# Nanobody variants against a Rhodobacterales succinate dehydrogenase

The target is succinate dehydrogenase from Rhodobacterales, possibly a single domain of it.

Target sequence: MTKLAAFLLLALAACTPASRDDLTRAAAKTAIRPILADKLPGVPVEPAIDCVIDNANSNELLSLAADSVTGPTASTRQIVTTIVSRTGTIQCLATRGLPALLR

Starting nanobody, numbered sequentially along the chain: QVQLVETGGGLVQPGGSLRLSCTASGFTFGDYLMNWVRQAPGKGLEWLSSILNDDGHATYADSVKGRFTISRDNAKNTLYLQMNSLQPDDTAVYFCARFEITPDLDFRLYWGQGTQVTVSS

In silico complex, binder last:
């Protein structure tokens, strides 16, 4: 009964805007992780994932989250490339990845 | 060919100040976000600061926030780091760096030879 009640509470929390944003971000991270791991040698993957997600707009996050179900596609890579081209994303990646690249 | 040349290092007493310069050539300086990093003796590289190419927004590592100020003069192809309230732990070789990510998501890094800053009592 307690585990069923905890599951029901999680389901209700997933319907709130904050919970939906958390789930969307988690799904989006799953979709982009293989792309970033393959393309960004020498950069720690988790901070790079955070940099991309923190600089994505809502439509991009939803698209990336949808891709987590089907697996990464050419569209997934194009969305990531668009986000990474933003100055805020580049600054984030530089601050978190540059020391590892310079070693 | 991309070149970055750091100058302005030297010996300074604790509490002192220095201004570092980085002169860029071989690329359109104003198109790029620029960075300062340092390497203390026997340690890895530490990112210090970044500055955006268009509007001058800057970010700083916590270790230098409030003491160091990054700036740029795109007309002179020059990046600056004003360092105030220097302490012995600031002793390092200081590098300026151009960091970019290509449309293919390849990281490219260009940096100079560095300039030595020594803070000693």
């Amino acid at each position: 009964m307690t585990k069923l009640a905890a599951f029901l509470l999680l389901a209700l929390a997933a319907c709130t805007p904050a919970s939906r944003d958390d789930l969307t971000r988690a799904a989006a991270k799953t979709a982009i992780r293989p792309i970033l791991a393959d393309k960004l040698p020498g950069v720690p993957v988790e901070p790079a994932i955070d940099c991309v997600i923190d600089n994505a707009n809502s439509n991009e996050l939803l698209s990336l989250a949808a891709d987590s179900v089907t697996g990464p596609t050419a569209s997934t890579r194009q969305i990531v490339t668009t986000i990474v081209s933003r100055t805020g994303t580049i600054q984030c990646l530089a601050t978190r990845g540059l020391p590892a690249l310079l070693r | 060919q991309v070149q970055l040349v750091e100058t302005g290092g030297g010996l300074v007493q604790p509490g002192g100040s220095l201004r570092l310069s980085c002169t860029a050539s071989g690329f359109t300086f104003g198109d790029y976000l620029m960075n300062w990093v340092r390497q203390a003796p026997g340690k890895g590289l530490e990112w210090l600061s970044s500055i955006l190419n268009d509007d001058g927004h800057a970010t700083y590592a916590d270790s230098v926030k409030g003491r160091f100020t990054i700036s740029r003069d795109n007309a002179k192809n020059t990046l600056y780091l004003q360092m105030n309230s220097l302490q012995p732990d600031d002793t390092a070789v200081y590098f300026c760096a151009r960091f970019e990510i290509t449309p293919d998501l390849d990281f490219r890094l260009y940096w100079g030879q560095g300039t030595q800053v020594t803070v000693s009592s």

All structures and binding effects described here come from computation, not from experiment.

## CDR2 and CDR3 against the target helices

The first mutant is L52Q, in the nanobody's CDR2, where the leucine rests on T87 and Q91 of a target helix. Predicted binding is reduced, and the starting design remains the baseline. The mutant has no reliable bound pose, so its contacts are unknown, but a polar amide probably covers this patch of helix less well than a leucine does.

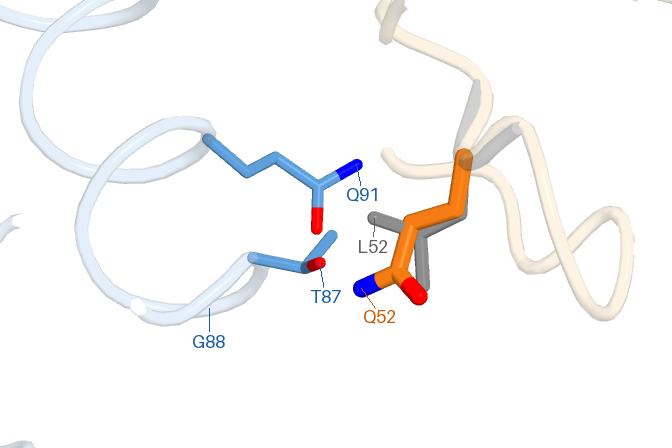
L52Q laid onto the baseline pose near target T87, G88 and Q91, with the old side chain in gray, the new one in orange and target residues in blue. Here and below, any dashes link polar atoms that lie close in one sampled model; some don't hold up in repeat predictions, and the text doesn't count them.

In CDR3, F107T replaces a phenylalanine that sits among target L40, V43, L93 and L101. The mutant comes out behind in the prediction and cannot be placed on the target with confidence. Those neighbors are all aliphatic, and a small, partly polar threonine likely offers them too little hydrophobic surface.

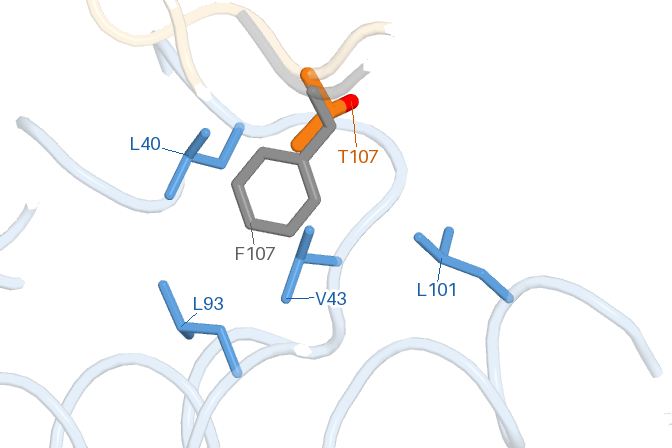
F107T among target L40, V43, L93 and L101.

F99I changes another CDR3 phenylalanine, one that lies along target I90, A94 and L98 on successive helical turns. This mutation is predicted to diminish binding, and no dependable pose emerges. Isoleucine is still hydrophobic, so the likely problem is shape: it lacks the reach and flat face of the ring.

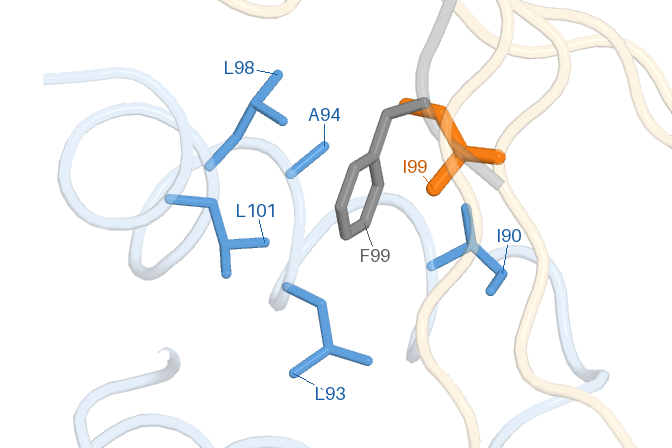
F99I beside target I90, L93, A94, L98 and L101.

L109V shortens a leucine near the end of CDR3 that touches target L98 and L102. The modelled interface deteriorates, leaving the binding geometry uncertain. Valine is shorter by a carbon and branches closer to the backbone, and either difference could spoil the fit against the target leucines.

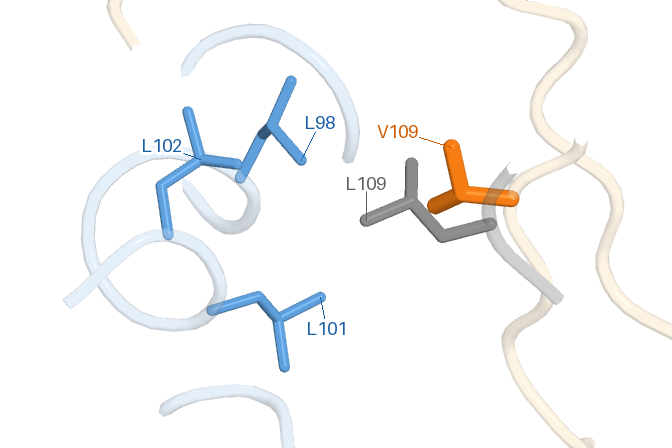
L109V facing target L98, L101 and L102.

L105F puts an aromatic ring at a CDR3 position where leucine contacts target K39 and V84. Predicted binding falls, and the starting design is still the baseline. There is no trustworthy pose to inspect, though a rigid ring may simply be too bulky for the space between these two helical segments.

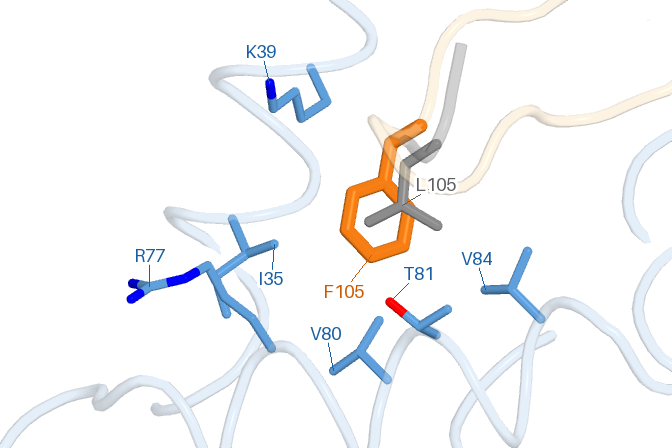
L105F with target I35, K39, V80 and V84 among its neighbors.

D106E lengthens the adjacent CDR3 aspartate, which only grazes target K39. The modelled interface improves, and E106 joins the baseline. The glutamate makes no persistent contact with the target, while over in CDR2 the nanobody's T59 gains a hydrogen bond to target T95. The local contacts do not explain the gain; an indirect effect on the loop or on how the nanobody seats is possible.

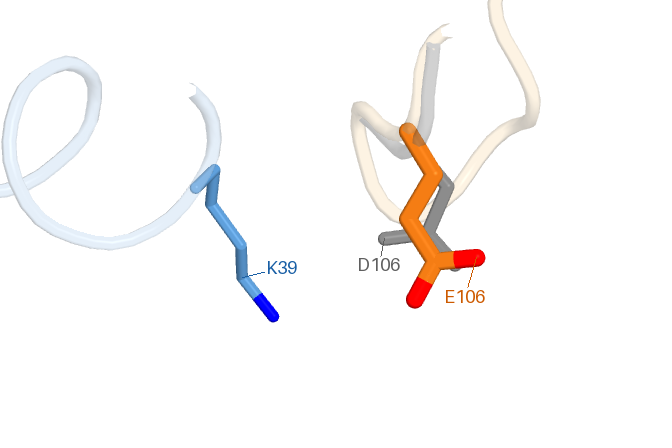
D106E near target K39.

## The helical face from target I90 to L98

With E106 in place, F99W enlarges the CDR3 ring that lies on target I90, A94 and L98. Predicted binding is greatly reduced, and the complex has no well-defined arrangement. Since the smaller isoleucine and the larger tryptophan both lose ground, the site appears to select for the size and shape of phenylalanine.

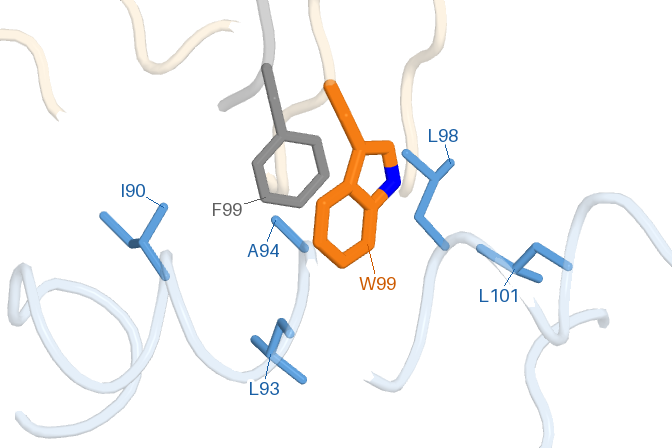
F99W alongside target I90, L93, A94, L98 and L101.

L109Y returns to the leucine late in CDR3, which in this baseline packs against target L98. The mutant comes out far behind in the prediction, with no convincing placement on the target. Tyrosine brings bulk and a hydroxyl to a leucine-rich surface. Taken with the valine result, this suggests a closely fitted site that tolerates neither trimming nor enlargement.

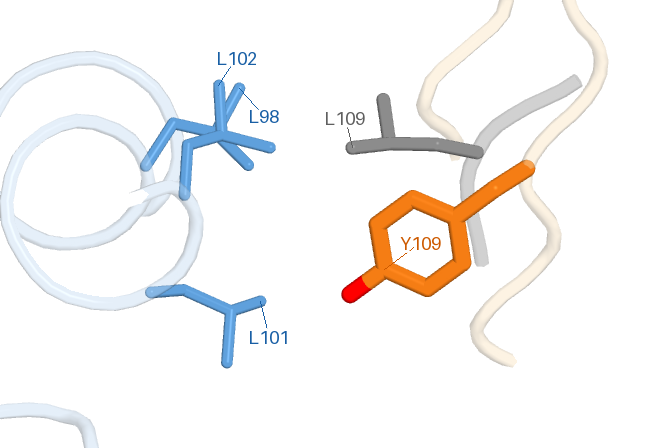
L109Y laid onto the baseline pose, with target L98, L101 and L102.

The next mutant combines L33Y and L109F. The nanobody's L33, in CDR1, now touches target I90, Q91 and A94, and its L109 touches target L98. The modelled interface deteriorates sharply, and no reliable contacts can be read. Both mutations put a ring where a leucine fits, so crowding is plausible, but the loss cannot be assigned to either alone.

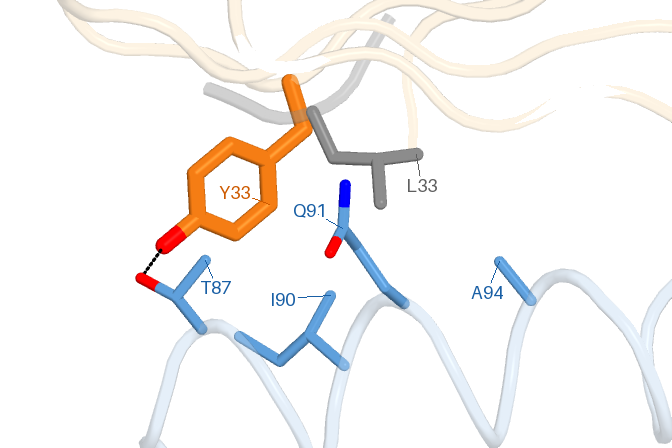
L33Y from the double mutant, near target T87, I90, Q91 and A94.

T59Q alters the CDR2 threonine that sits against target Q91 and T95 and hydrogen-bonds to the latter. It is predicted to diminish binding substantially. The glutamine keeps both the Q91 contact and a hydrogen bond to T95, but no longer packs against T95. Elsewhere, nanobody N35 meets target L98, and nanobody I101 loses target I90. The longer side chain may shift the nanobody on the helix, preserving the hydrogen bond at the expense of close packing.

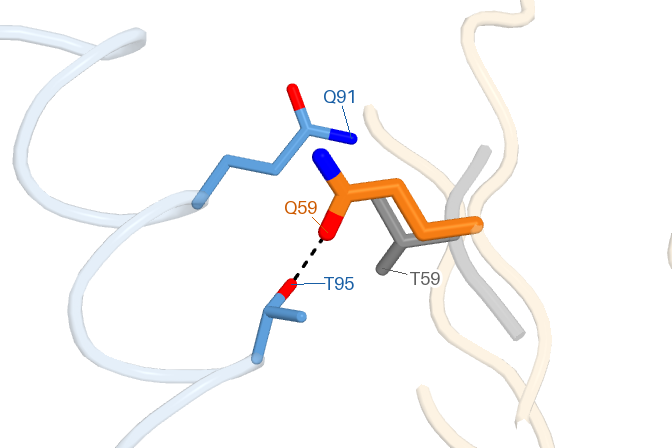
T59Q next to target Q91 and T95.

L33Y is then paired with T59H, changing the CDR1 leucine on target I90, Q91 and A94 together with the CDR2 threonine on target Q91 and T95. Predicted binding drops steeply, so the baseline still carries only D106E. The pose is too uncertain to interpret. Both replacements are larger and could hold the nanobody off the helix, although neither is tested by itself.

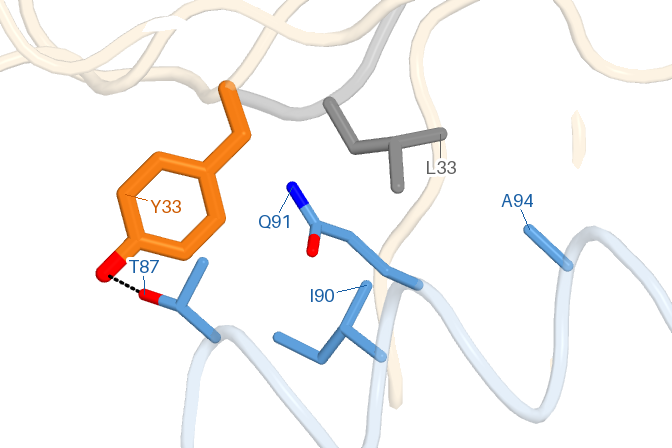
L33Y, here paired with T59H, beside target T87, I90, Q91 and A94.

## CDR3 and the surface between target K39 and L101

L105I swaps in an isomer of the CDR3 leucine, which in this baseline contacts target K39, V80 and V84. The mutant comes out ahead in the prediction, and I105 is carried forward with E106. The isoleucine keeps target K39 and V80 and trades V84 for L40. Nearby, nanobody D104 gains a backbone hydrogen bond to target K39, and nanobody F107 reaches target L98. Moving the branch toward the backbone may settle the loop against the target without the bulk that phenylalanine adds here.

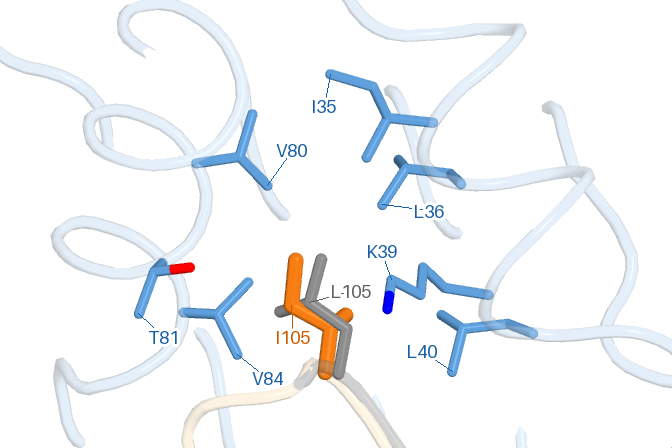
L105I amid target I35, L36, K39, L40, V80, T81 and V84.

L109I makes the same swap at the CDR3 leucine that leans on target L98. Here predicted binding is much reduced, and the leucine stays. No credible pose is found. Isoleucine and valine both branch at the beta carbon and both fare worse at this position, which suggests that leucine's more distant branch matters as well as its volume.

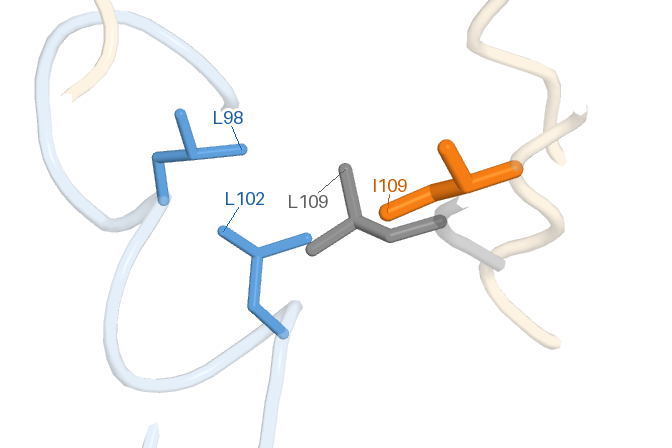
L109I opposite target L98 and L102.

D104E and F107I change two CDR3 residues at once. The aspartate makes the backbone hydrogen bond to target K39, and the phenylalanine contacts target L40, V43, L93, L98 and L101. The pair is predicted to boost binding, and both mutations enter the baseline. E104 only brushes target K39, I107 retains target L40 and L101, and nanobody F99 picks up target L93. Perhaps the smaller isoleucine lets that ring settle in while keeping the patch hydrophobic, as threonine would not. The two mutations are not separated, so neither can take the credit, but touching more target residues evidently does not guarantee a better prediction.

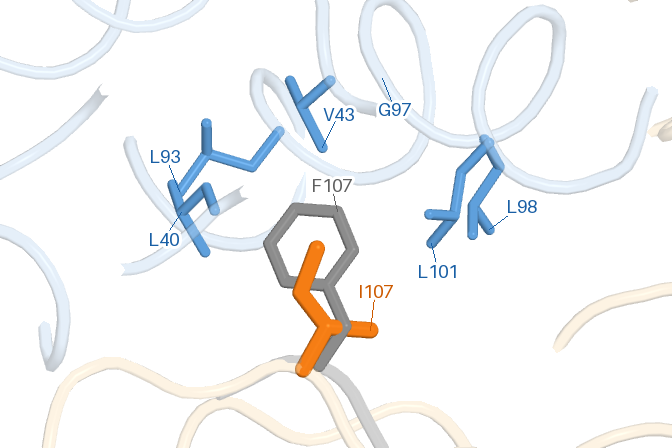
F107I surrounded by target L40, V43, L93, G97, L98 and L101.

## CDR2 around target Q91

L52F and H57S both fall in CDR2. The leucine covers target T87 and Q91, and the histidine holds Q91 through backbone and side-chain hydrogen bonding. The modelled interface deteriorates badly, and neither mutation is kept. The mutant finds no clear position on the target. Serine may be too short to replace the histidine's side-chain bond, the new ring may crowd the helix, or both may contribute.

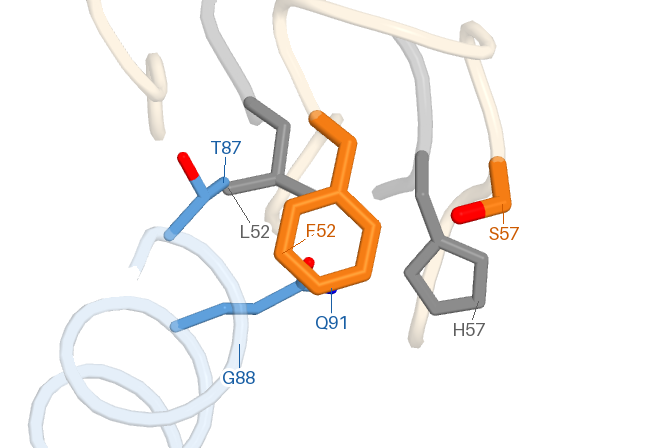
L52F and H57S near target T87, G88 and Q91.

L52Q is combined with E104Q, replacing the CDR2 leucine on target T87 and Q91 and neutralizing the CDR3 glutamate that skims target K39. This mutant finishes far behind the baseline in the prediction. Q52 still lies against target T87 and Q91 and hydrogen-bonds to Q91, as nanobody S50 now does too, while Q104 remains in marginal contact with target K39. However, nanobody L33, T59 and I101 lose their packing against target A94, T95 and I90, respectively. The new hydrogen bonds probably fail to repay that loss. L52Q is a suspect because it is unfavorable alone in the starting design, though removing the charge at position 104 may also matter.

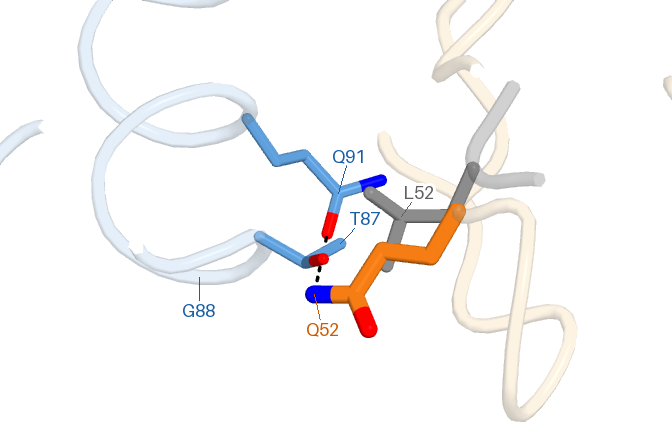
L52Q from the double mutant, against target T87, G88 and Q91.

## The interface as a whole

The best design of the series carries D104E, L105I, D106E and F107I. Its predicted binding is greatly improved over the start, and its interface is modelled with confidence.

Final sequence: QVQLVETGGGLVQPGGSLRLSCTASGFTFGDYLMNWVRQAPGKGLEWLSSILNDDGHATYADSVKGRFTISRDNAKNTLYLQMNSLQPDDTAVYFCARFEITPEIEIRLYWGQGTQVTVSS

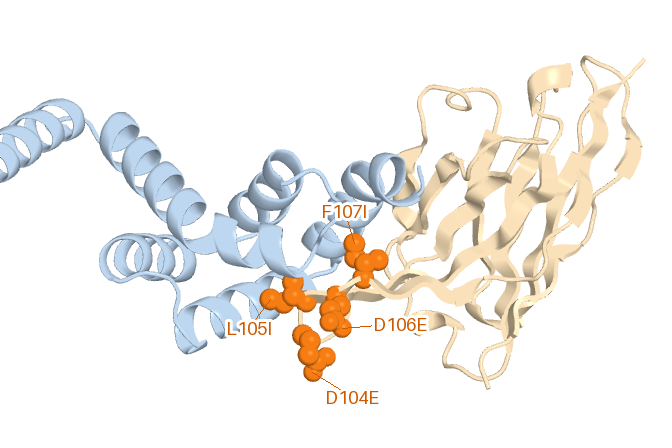
The final complex, with the target in pale blue, the nanobody in pale orange and the side chains that differ from the start as orange spheres.

The predictions favor a closely fitted hydrophobic surface against the target's helices, supplied largely by CDR3. Nanobody F99 spans target I90, L93, A94 and L98, flanked by nanobody I101 on target V84, I90 and L93, and by CDR1's L33 on target I90, Q91 and A94. The framework also takes part, although no mutant probes it: W47 lies on target T95, L98 and P99, while V37, L45 and W111 gather around target L102.

Among the side chains tried in CDR3, the predictions prefer phenylalanine at 99, isoleucine at 105 and leucine at 109. Position 107 seems to need a hydrophobic residue, but not necessarily a ring. The favored design has glutamates at 104 and 106, though neither forms a steady salt bridge with the target. In CDR2, it keeps L52 for packing, with H57 and T59 hydrogen-bonding to target Q91 and T95.

The predictions disfavor polar replacements at nanobody positions 52 and 107, a longer side chain at 59, beta-branching at 99 or 109, and extra aromatic bulk at 99, 105 or 109. Tyrosine at 33, phenylalanine at 52 and serine at 57 also look unpromising, but they appear only in double mutants. Overall, this target is expected to reward matching shape more than added size or added hydrogen bonds.